Side-chain recognition between an antibody Fv and ADP-ribosyl-(dinitrogen reductase) hydrolase

The target, an Enterobacterales ADP-ribosyl-(dinitrogen reductase) hydrolase or possibly one domain of it: MTIVISKEIEEKLRTKHQVTNKEVYECLANCKGNLLIDNREQHRTNPPTNWIIAETNRRRELKVCFMIIDGDIHIKSAFEPNEKEQKIYAQHGKKTT

The starting Fv, heavy and light chains: VH: EVKLLESGPGLVQPSQTLSLTCTVSGFSLTSYGVSWVRQPPGKGLEWIAAIWYDGTTEYNSALKSRLSINRDTSKSQVFLKMNSLQTEDTAIYFCTREDPYDTLDYWGPGTMVTVSS VL: DIQMTQSPPSLSASLGDKVTITCQASQDIFAVLAWYQQKPGKAPRQLIRYASSLLLGTPSRFSGSGSGRDFSFSISNVASEDIASYYCLQDWSGYTFGAGTKLEIK

Modelled complex:
């Protein structure tokens, strides 16, 4: 399993969201909860887009969006979550065990 | 235009304290960090210390007990002190800008420090 | 602390050759690794960020790959201006440079 951040995604993270690839890796390494699937009609994809909310090592909270393709994690976006997304993840993303 | 310039004593004696200054222009120390990297003659690069945009510091663990890094953001200056100098501390000392996207992206020309009796 | 093992310590190449330099991290650093070029008497210059992303102004004959612990850097069509020492730098936890690779042209 490899985490893939394409050159295009790296540039998007940098210019649009002011997020570094390192921050994405930190969030994935620090993640404690389950992934969620984005089933919204305008965002529905095949394969489905998954997302988590986690903190960077400097306590910046990010939503990280990715697809699982051929066993690899392909990053699609990362940005600071809004209050609704934080609430959804707190309610549905926590592991039960 | 981003610039960094090191200044220091050149020649120092063993057991003395090294004091180096990095003067920066073209960016704010509250927006970017600065690292110090040294290179002994004919040898490789060794990261020494950083002071980040928020003022927090980080040190090379092997050197930490002898190091202090500080800054004056209003003067655009970063200061490195190294206590208890030995001849093995003879090196070119560089200051370099820490960029969150491009690691150490701008470098000064370096200043030679010779530790000799 | 993360150690970086870089090899080889030196290379001798002919113009037009392809050369490859490797770095191995003592632990997983994902792809948080940069490559630097240092020409004699000059400060280092960053060529690559995040293992494989070329900085603006880096010639396309330079390339990097790898993730996790194992990384490689290659120069295709080696030119005379490539005479330099090359260093990897891990940026996952603190900063650690590899020991360097000196490239000479025959």
């Amino acid at each position: 399993m490899t985490i893939v951040i394409s050159k295009e995604i790296e540039e998007k993270l940098r210019t649009k969201h002011q997020v570094t690839n390192k921050e994405v890796y930190e969030c994935l390494a620090n993640c404690k909860g389950n992934l969620l699937i984005d089933n919204r009609e305008q965002h529905r994809t095949n394969p489905p887009t998954n997302w988590i909310i986690a903190e960077t090592n400097r306590r910046r909270e990010l939503k990280v969006c990715f697809m699982i393709i051929d066993g690899d994690i392909h990053i699609k976006s990362a940005f600071e979550p809004n209050e609704k997304e934080q609430k959804i993840y707190a309610q549905h993303g926590k592991k039960t065990t | 235009e981003v610039k960094l310039l090191e200044s220091g004593p050149g020649l120092v004696q063993p057991s003395q304290t090294l004091s180096l200054t990095c003067t920066v222009s073209g960016f704010s120390l509250t927006s970017y960090g600065v690292s110090w990297v040294r290179q002994p003659p004919g040898k490789g690069l060794e990261w020494i210390a950083a002071i980040w945009y928020d003022g927090t510091t980080e040190y090379n663990s092997a050197l930490k007990s002898r190091l202090s890094i500080n800054r004056d953001t209003s003067k655009s200056q970063v200061f490195l002190k190294m206590n208890s100098l030995q001849t093995e501390d003879t090196a070119i000392y560089f200051c370099t800008r820490e960029d969150p996207y491009d690691t150490l992206d701008y470098w000064g020309p370096g200043t030679m420090v010779t530790v000799s009796s | 602390d993360i150690q970086m093992t870089q090899s080889p310590p030196s290379l001798s190449a002919s113009l037009g050759d392809k050369v490859t330099i490797t770095c191995q991290a003592s632990q997983d650093i994902f792809a948080v690794l940069a490559w630097y070029q240092q020409k004699p008497g000059k400060a280092p210059r960053q060529l690559i960020r995040y293992a494989s992303s070329l900085l603006l102004g880096t010639p396309s004959r330079f390339s990097g790959s790898g993730s996790g612990r194992d990384f490689s850097f290659s120069i295709s069509n080696v030119a005379s201006e490539d005479i330099a020492s090359y260093y990897c730098l891990q940026d996952w936890s603190g900063y650690t440079f590899g020991a360097g690779t000196k490239l000479e042209i025959k």

The site centers on helical target residues, including E10, R14 and the stretch from N21 to A29, flanked by I3 on a strand and T20 and R58 in loops. The light chain covers the nonpolar patch of I3, Y25 and A29 and meets the charged E10 and K22. The heavy chain reaches R14, T20 and R58. Binder residues are labeled heavy or light and numbered sequentially along each chain, and residues without a chain label belong to the target.

All structures and outcomes here are computed, and none has been confirmed by experiment. Each variant is compared with the working design, the best one up to that point.

Variant 1. The heavy chain takes P to Y at position 100, in CDR-H3, and underperforms the starting design in silico. The proline only grazes T20, whereas the tyrosine packs against T20 and E23 and hydrogen bonds to E23 and R60. These added contacts do not explain the decline, though fitting a bulky ring into the loop may carry a cost. The proline stays.

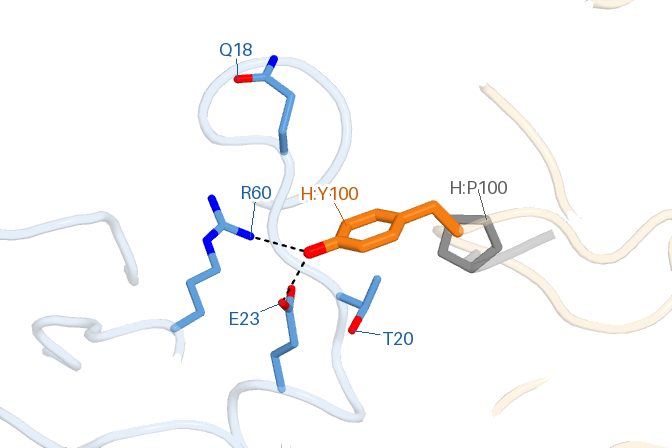
Heavy P to Y at position 100, with the old side chain in gray, the new one in orange and target residues Q18, T20, E23 and R60 in blue. In every panel, a dashed line is a polar contact in that particular model; the discussion ignores those that don't recur across predictions.

Variant 2. With Y to V at position 50 of the light chain, in CDR-L2, the design scores far below the working design. The tyrosine lies against N21 and K22, while the valine variant yields no reliable model of the complex. A short, branched, purely nonpolar side chain may be a poor match for this polar surface. The swap is dropped.

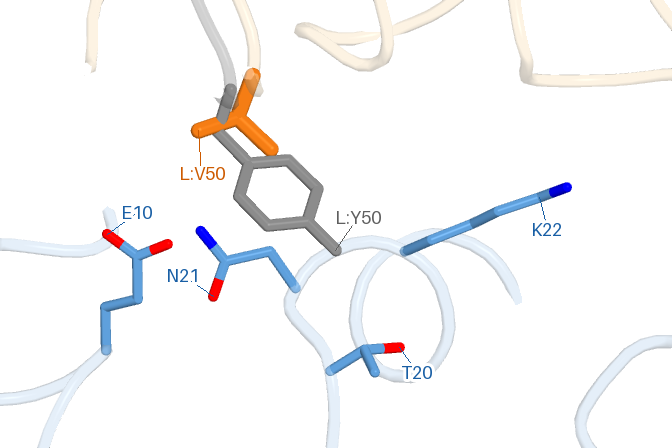
Light Y to V at position 50, with target E10, T20, N21 and K22.

Variant 3. Swapping Y to W at position 101 of heavy CDR-H3 leaves predicted affinity about level. Both rings rest on R14 and T20, and the larger indole also reaches Q18. Elsewhere, light Y50 gains a hydrogen bond to the K22 backbone. The position appears to accept either aromatic residue without rewarding extra area, and the tyrosine is retained.

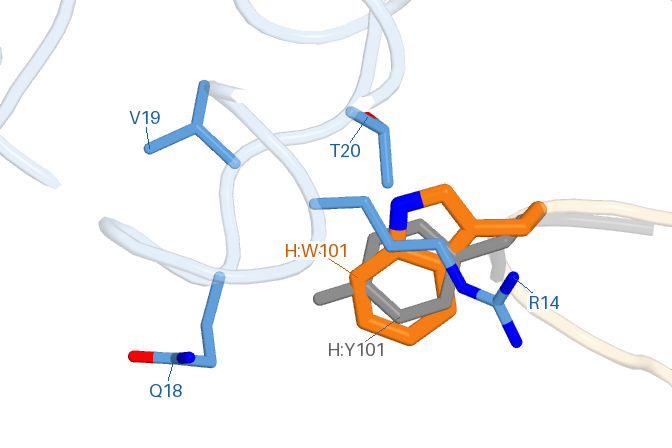
Heavy Y to W at position 101, with target R14, Q18, V19 and T20.

Variant 4. Light CDR-L2 receives S to T at position 53, and the variant scores about even with the working design. Threonine keeps the hydroxyl group and, like serine, hydrogen bonds to E10. The bond from light Y50 to the K22 backbone appears here too. The added methyl group seems to offer little, so the working design is unchanged.

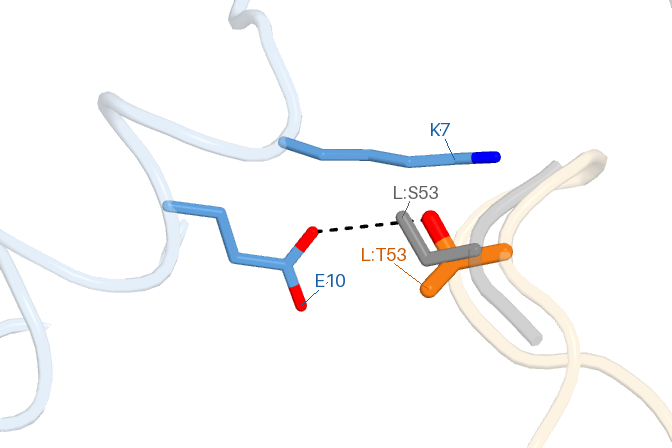
Light S to T at position 53, with target K7 and E10.

Variant 5. The swap of Y to R at position 50 of the light chain makes a far poorer predicted binder. The tyrosine's packing on N21 and K22 gives way to a complex that cannot be modeled with confidence. One plausible cause is charge, since the arginine would sit next to light R49 and face the positive K22. The tyrosine remains.

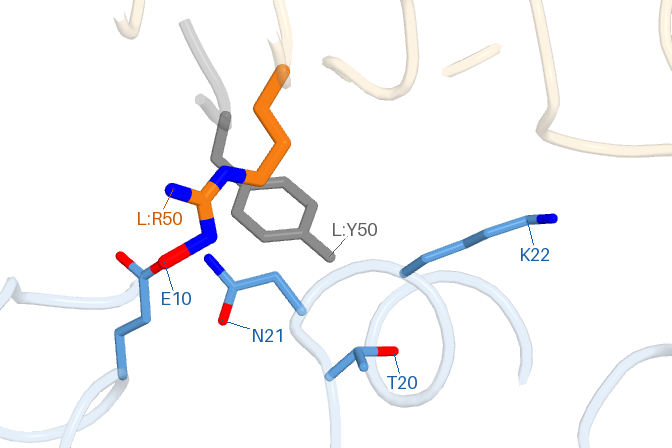
Light Y to R at position 50, with target E10, T20, N21 and K22.

Variant 6. Predicted affinity falls sharply with D to N at position 54, in heavy CDR-H2. The aspartate forms a salt bridge with R58, and the asparagine variant has no dependable docking geometry. Because the two side chains are nearly the same size and shape, the negative charge is probably what matters. The aspartate is kept.

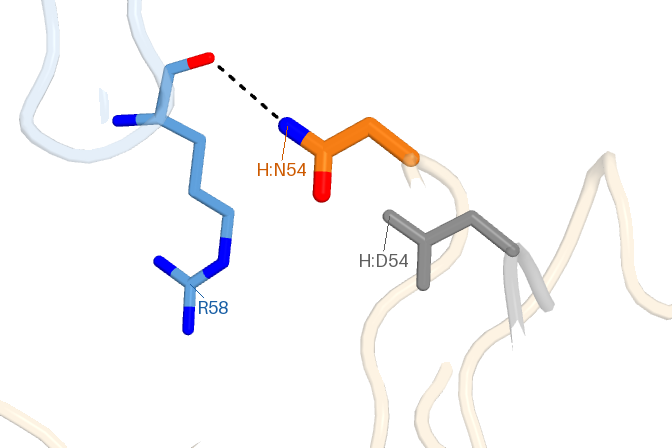
Heavy D to N at position 54, with target R58.

Variant 7. In light CDR-L1, F to L at position 30 underperforms by a wide margin in silico. The phenylalanine spans I3, Y25 and A29, but with leucine no trustworthy arrangement emerges. Leucine is also hydrophobic, which suggests that this patch needs the breadth and flatness of a ring. The swap is not carried forward.

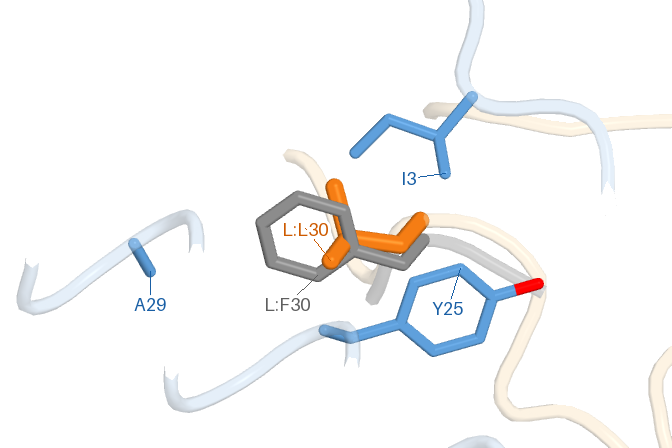
Light F to L at position 30, with target I3, Y25 and A29.

Variant 8. The heavy chain takes P to K at position 100, and predicted affinity rises. Where proline merely brushes T20, lysine packs on it, hydrogen bonds to the Q18 backbone and forms a salt bridge with E23. These gains apparently outweigh the nearby positive charge of R60. Set against the tyrosine of variant 1, the result suggests that a slender, flexible cation suits this spot better than a ring. This variant becomes the working design.

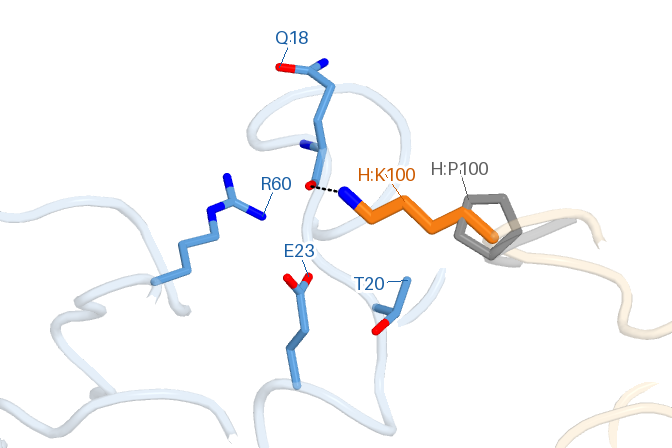
Heavy P to K at position 100, with target Q18, T20, E23 and R60.

Variant 9. With Y to N at position 50 of the light chain, the design is a comparable predicted binder. In the current model the tyrosine packs on N21. Asparagine preserves that contact and adds a hydrogen bond to E10, while light A31 loses its packing on Y25. A ring is thus dispensable here, at least alongside heavy K100. Tyrosine and asparagine are both neutral and able to hydrogen bond, which may set them apart from valine and arginine. The working design keeps its tyrosine.

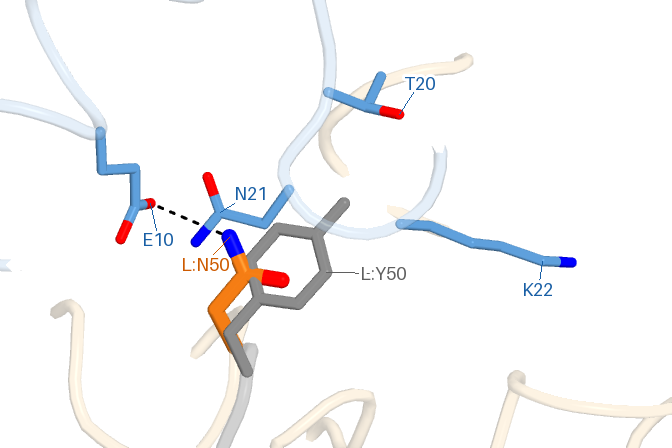
Light Y to N at position 50, with target E10, T20, N21 and K22.

Variant 10. A swap of S to R at position 53 of the light chain outperforms the working design in silico. Serine offers a hydrogen bond to E10. Arginine turns this into a salt bridge, packs along K7 and E10, and reaches the I5 backbone with a hydrogen bond. Length and charge, which threonine does not supply, probably account for the gain. The arginine joins heavy K100 in the working design.

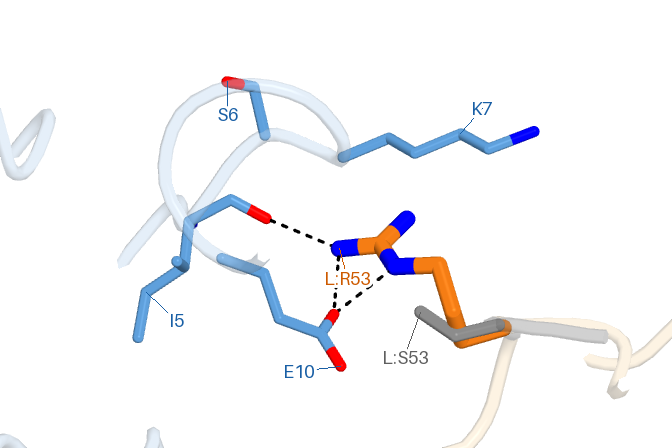
Light S to R at position 53, with target I5, S6, K7 and E10.

Variant 11. Light CDR-L3 receives D to Y at position 91, and the variant scores above the working design. The backbone hydrogen bond with K22 persists, but the aspartate's salt bridge to that lysine is gone, and light R53 no longer packs on E10. The contacts do not account for the improvement. Possibly the aspartate pays more to shed water than its ion pair returns. The tyrosine is carried forward.

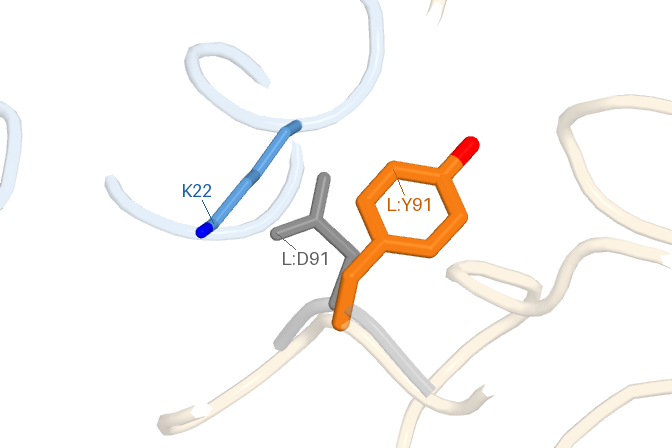
Light D to Y at position 91, with target K22.

Variant 12. Predicted affinity holds about steady with T to V at position 56, in heavy CDR-H2. These similarly shaped residues both make only glancing contact with R58, and elsewhere light R53 regains its packing on E10. The hydroxyl group appears to matter little at this edge of the interface. The threonine stays.

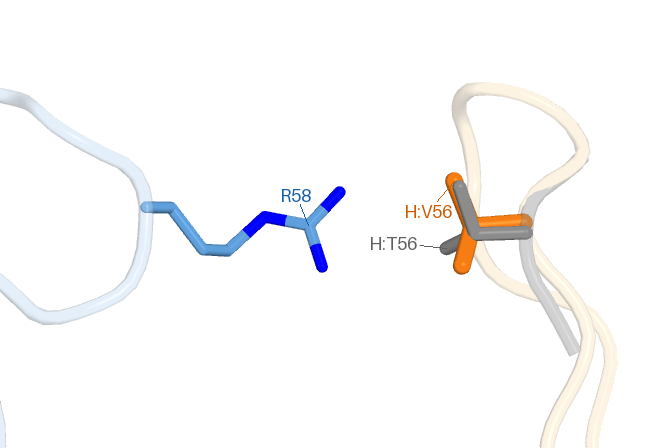
Heavy T to V at position 56, with target R58.

Variant 13. Also in heavy CDR-H2, W to Y at position 52 performs much like the working design in silico. The tryptophan packs against R58, which the smaller tyrosine scarcely reaches, and heavy K100 loses its hydrogen bond to the Q18 backbone. Neither contact seems decisive in this setting. The tryptophan is retained.

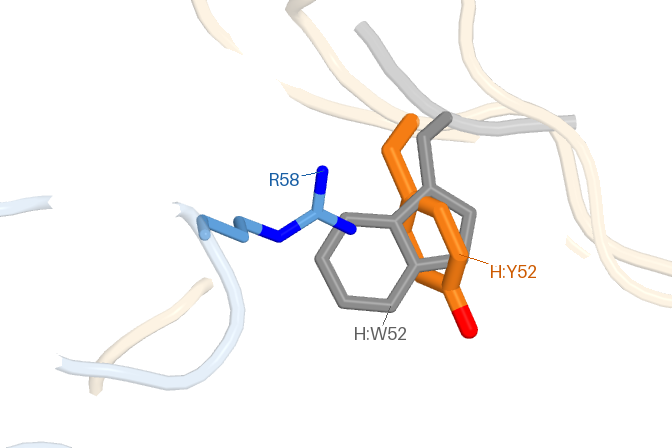
Heavy W to Y at position 52, with target R58.

Variant 14. The light chain again takes Y to R at position 50, now with three accepted swaps in place, and scores far below the working design. The tyrosine here packs on N21 and K22 and hydrogen bonds to the K22 backbone. With arginine, the complex once more has no credible placement. Gains elsewhere do not rescue the swap, consistent with a local intolerance of a long cation, and it is discarded.

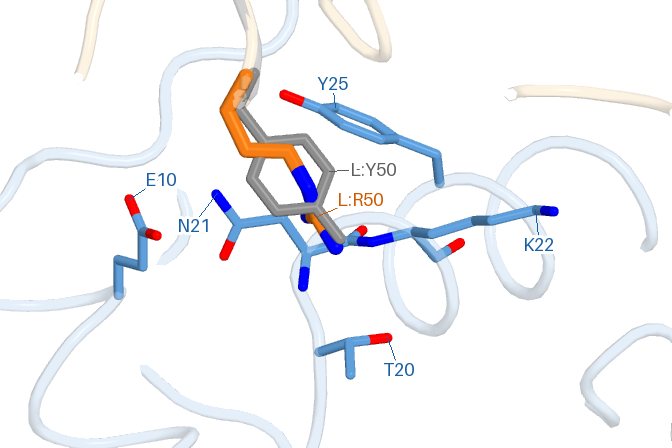
Light Y to R at position 50, laid onto the earlier design's pose, with target E10, T20, N21, K22 and Y25.

Variant 15. Swapping F to Y at position 30 of the light chain gives an essentially equivalent predicted binder. Tyrosine covers I3, Y25 and A29 as phenylalanine does, although heavy W52 loses its packing on R58. Together with the leucine result, this points to the aromatic ring as the useful feature, with the hydroxyl merely tolerated. The phenylalanine stays.

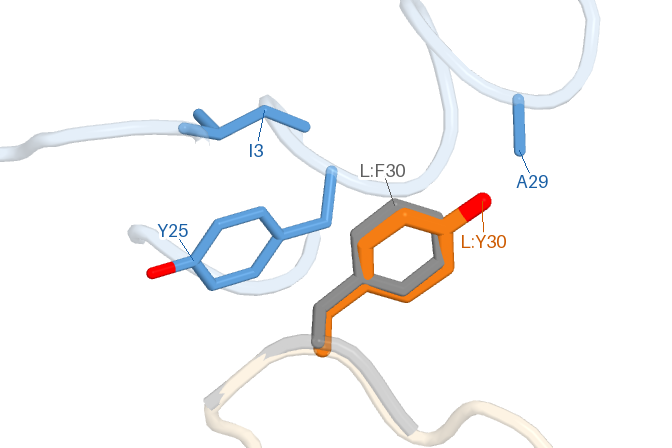
Light F to Y at position 30, with target I3, Y25 and A29.

The best design overall is variant 11, which combines heavy K100, light R53 and light Y91: VH: EVKLLESGPGLVQPSQTLSLTCTVSGFSLTSYGVSWVRQPPGKGLEWIAAIWYDGTTEYNSALKSRLSINRDTSKSQVFLKMNSLQTEDTAIYFCTREDKYDTLDYWGPGTMVTVSS VL: DIQMTQSPPSLSASLGDKVTITCQASQDIFAVLAWYQQKPGKAPRQLIRYASRLLLGTPSRFSGSGSGRDFSFSISNVASEDIASYYCLQYWSGYTFGAGTKLEIK

It is a far better predicted binder than the starting design, and its interface is modeled with confidence. In this final model heavy K100 keeps its contacts with Q18 and T20 but lacks the E23 salt bridge seen in variant 8, so that ion pair is an uncertain explanation for its benefit.

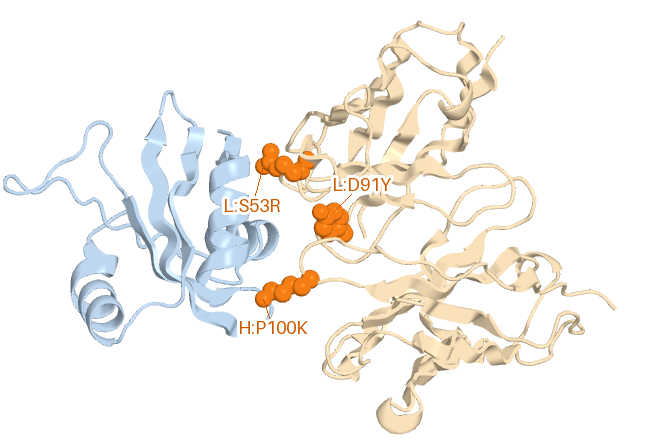
The whole final complex, with the target in pale blue, the binder in pale orange and the side chains that differ from the start as orange spheres.

For this target, the predictions favor an aromatic ring at light 30 over I3, Y25 and A29, an acid at heavy 54 opposite R58, and a neutral side chain capable of hydrogen bonding, Y or N, at light 50 beside N21. They also favor long cations that reach the target's backbone, with lysine at heavy 100 near Q18 and arginine at light 53 near I5 and E10. At light 91, tyrosine is preferred to aspartate despite the neighboring K22. Heavy 101 accepts Y or W against R14 and T20, and heavy 52 and 56 tolerate the conservative swaps tried. Light V32, R49 and W92 also contribute contacts but are untested. The choices to avoid, by these predictions, are leucine at light 30, asparagine at heavy 54, valine or arginine at light 50 and, less severely, tyrosine at heavy 100.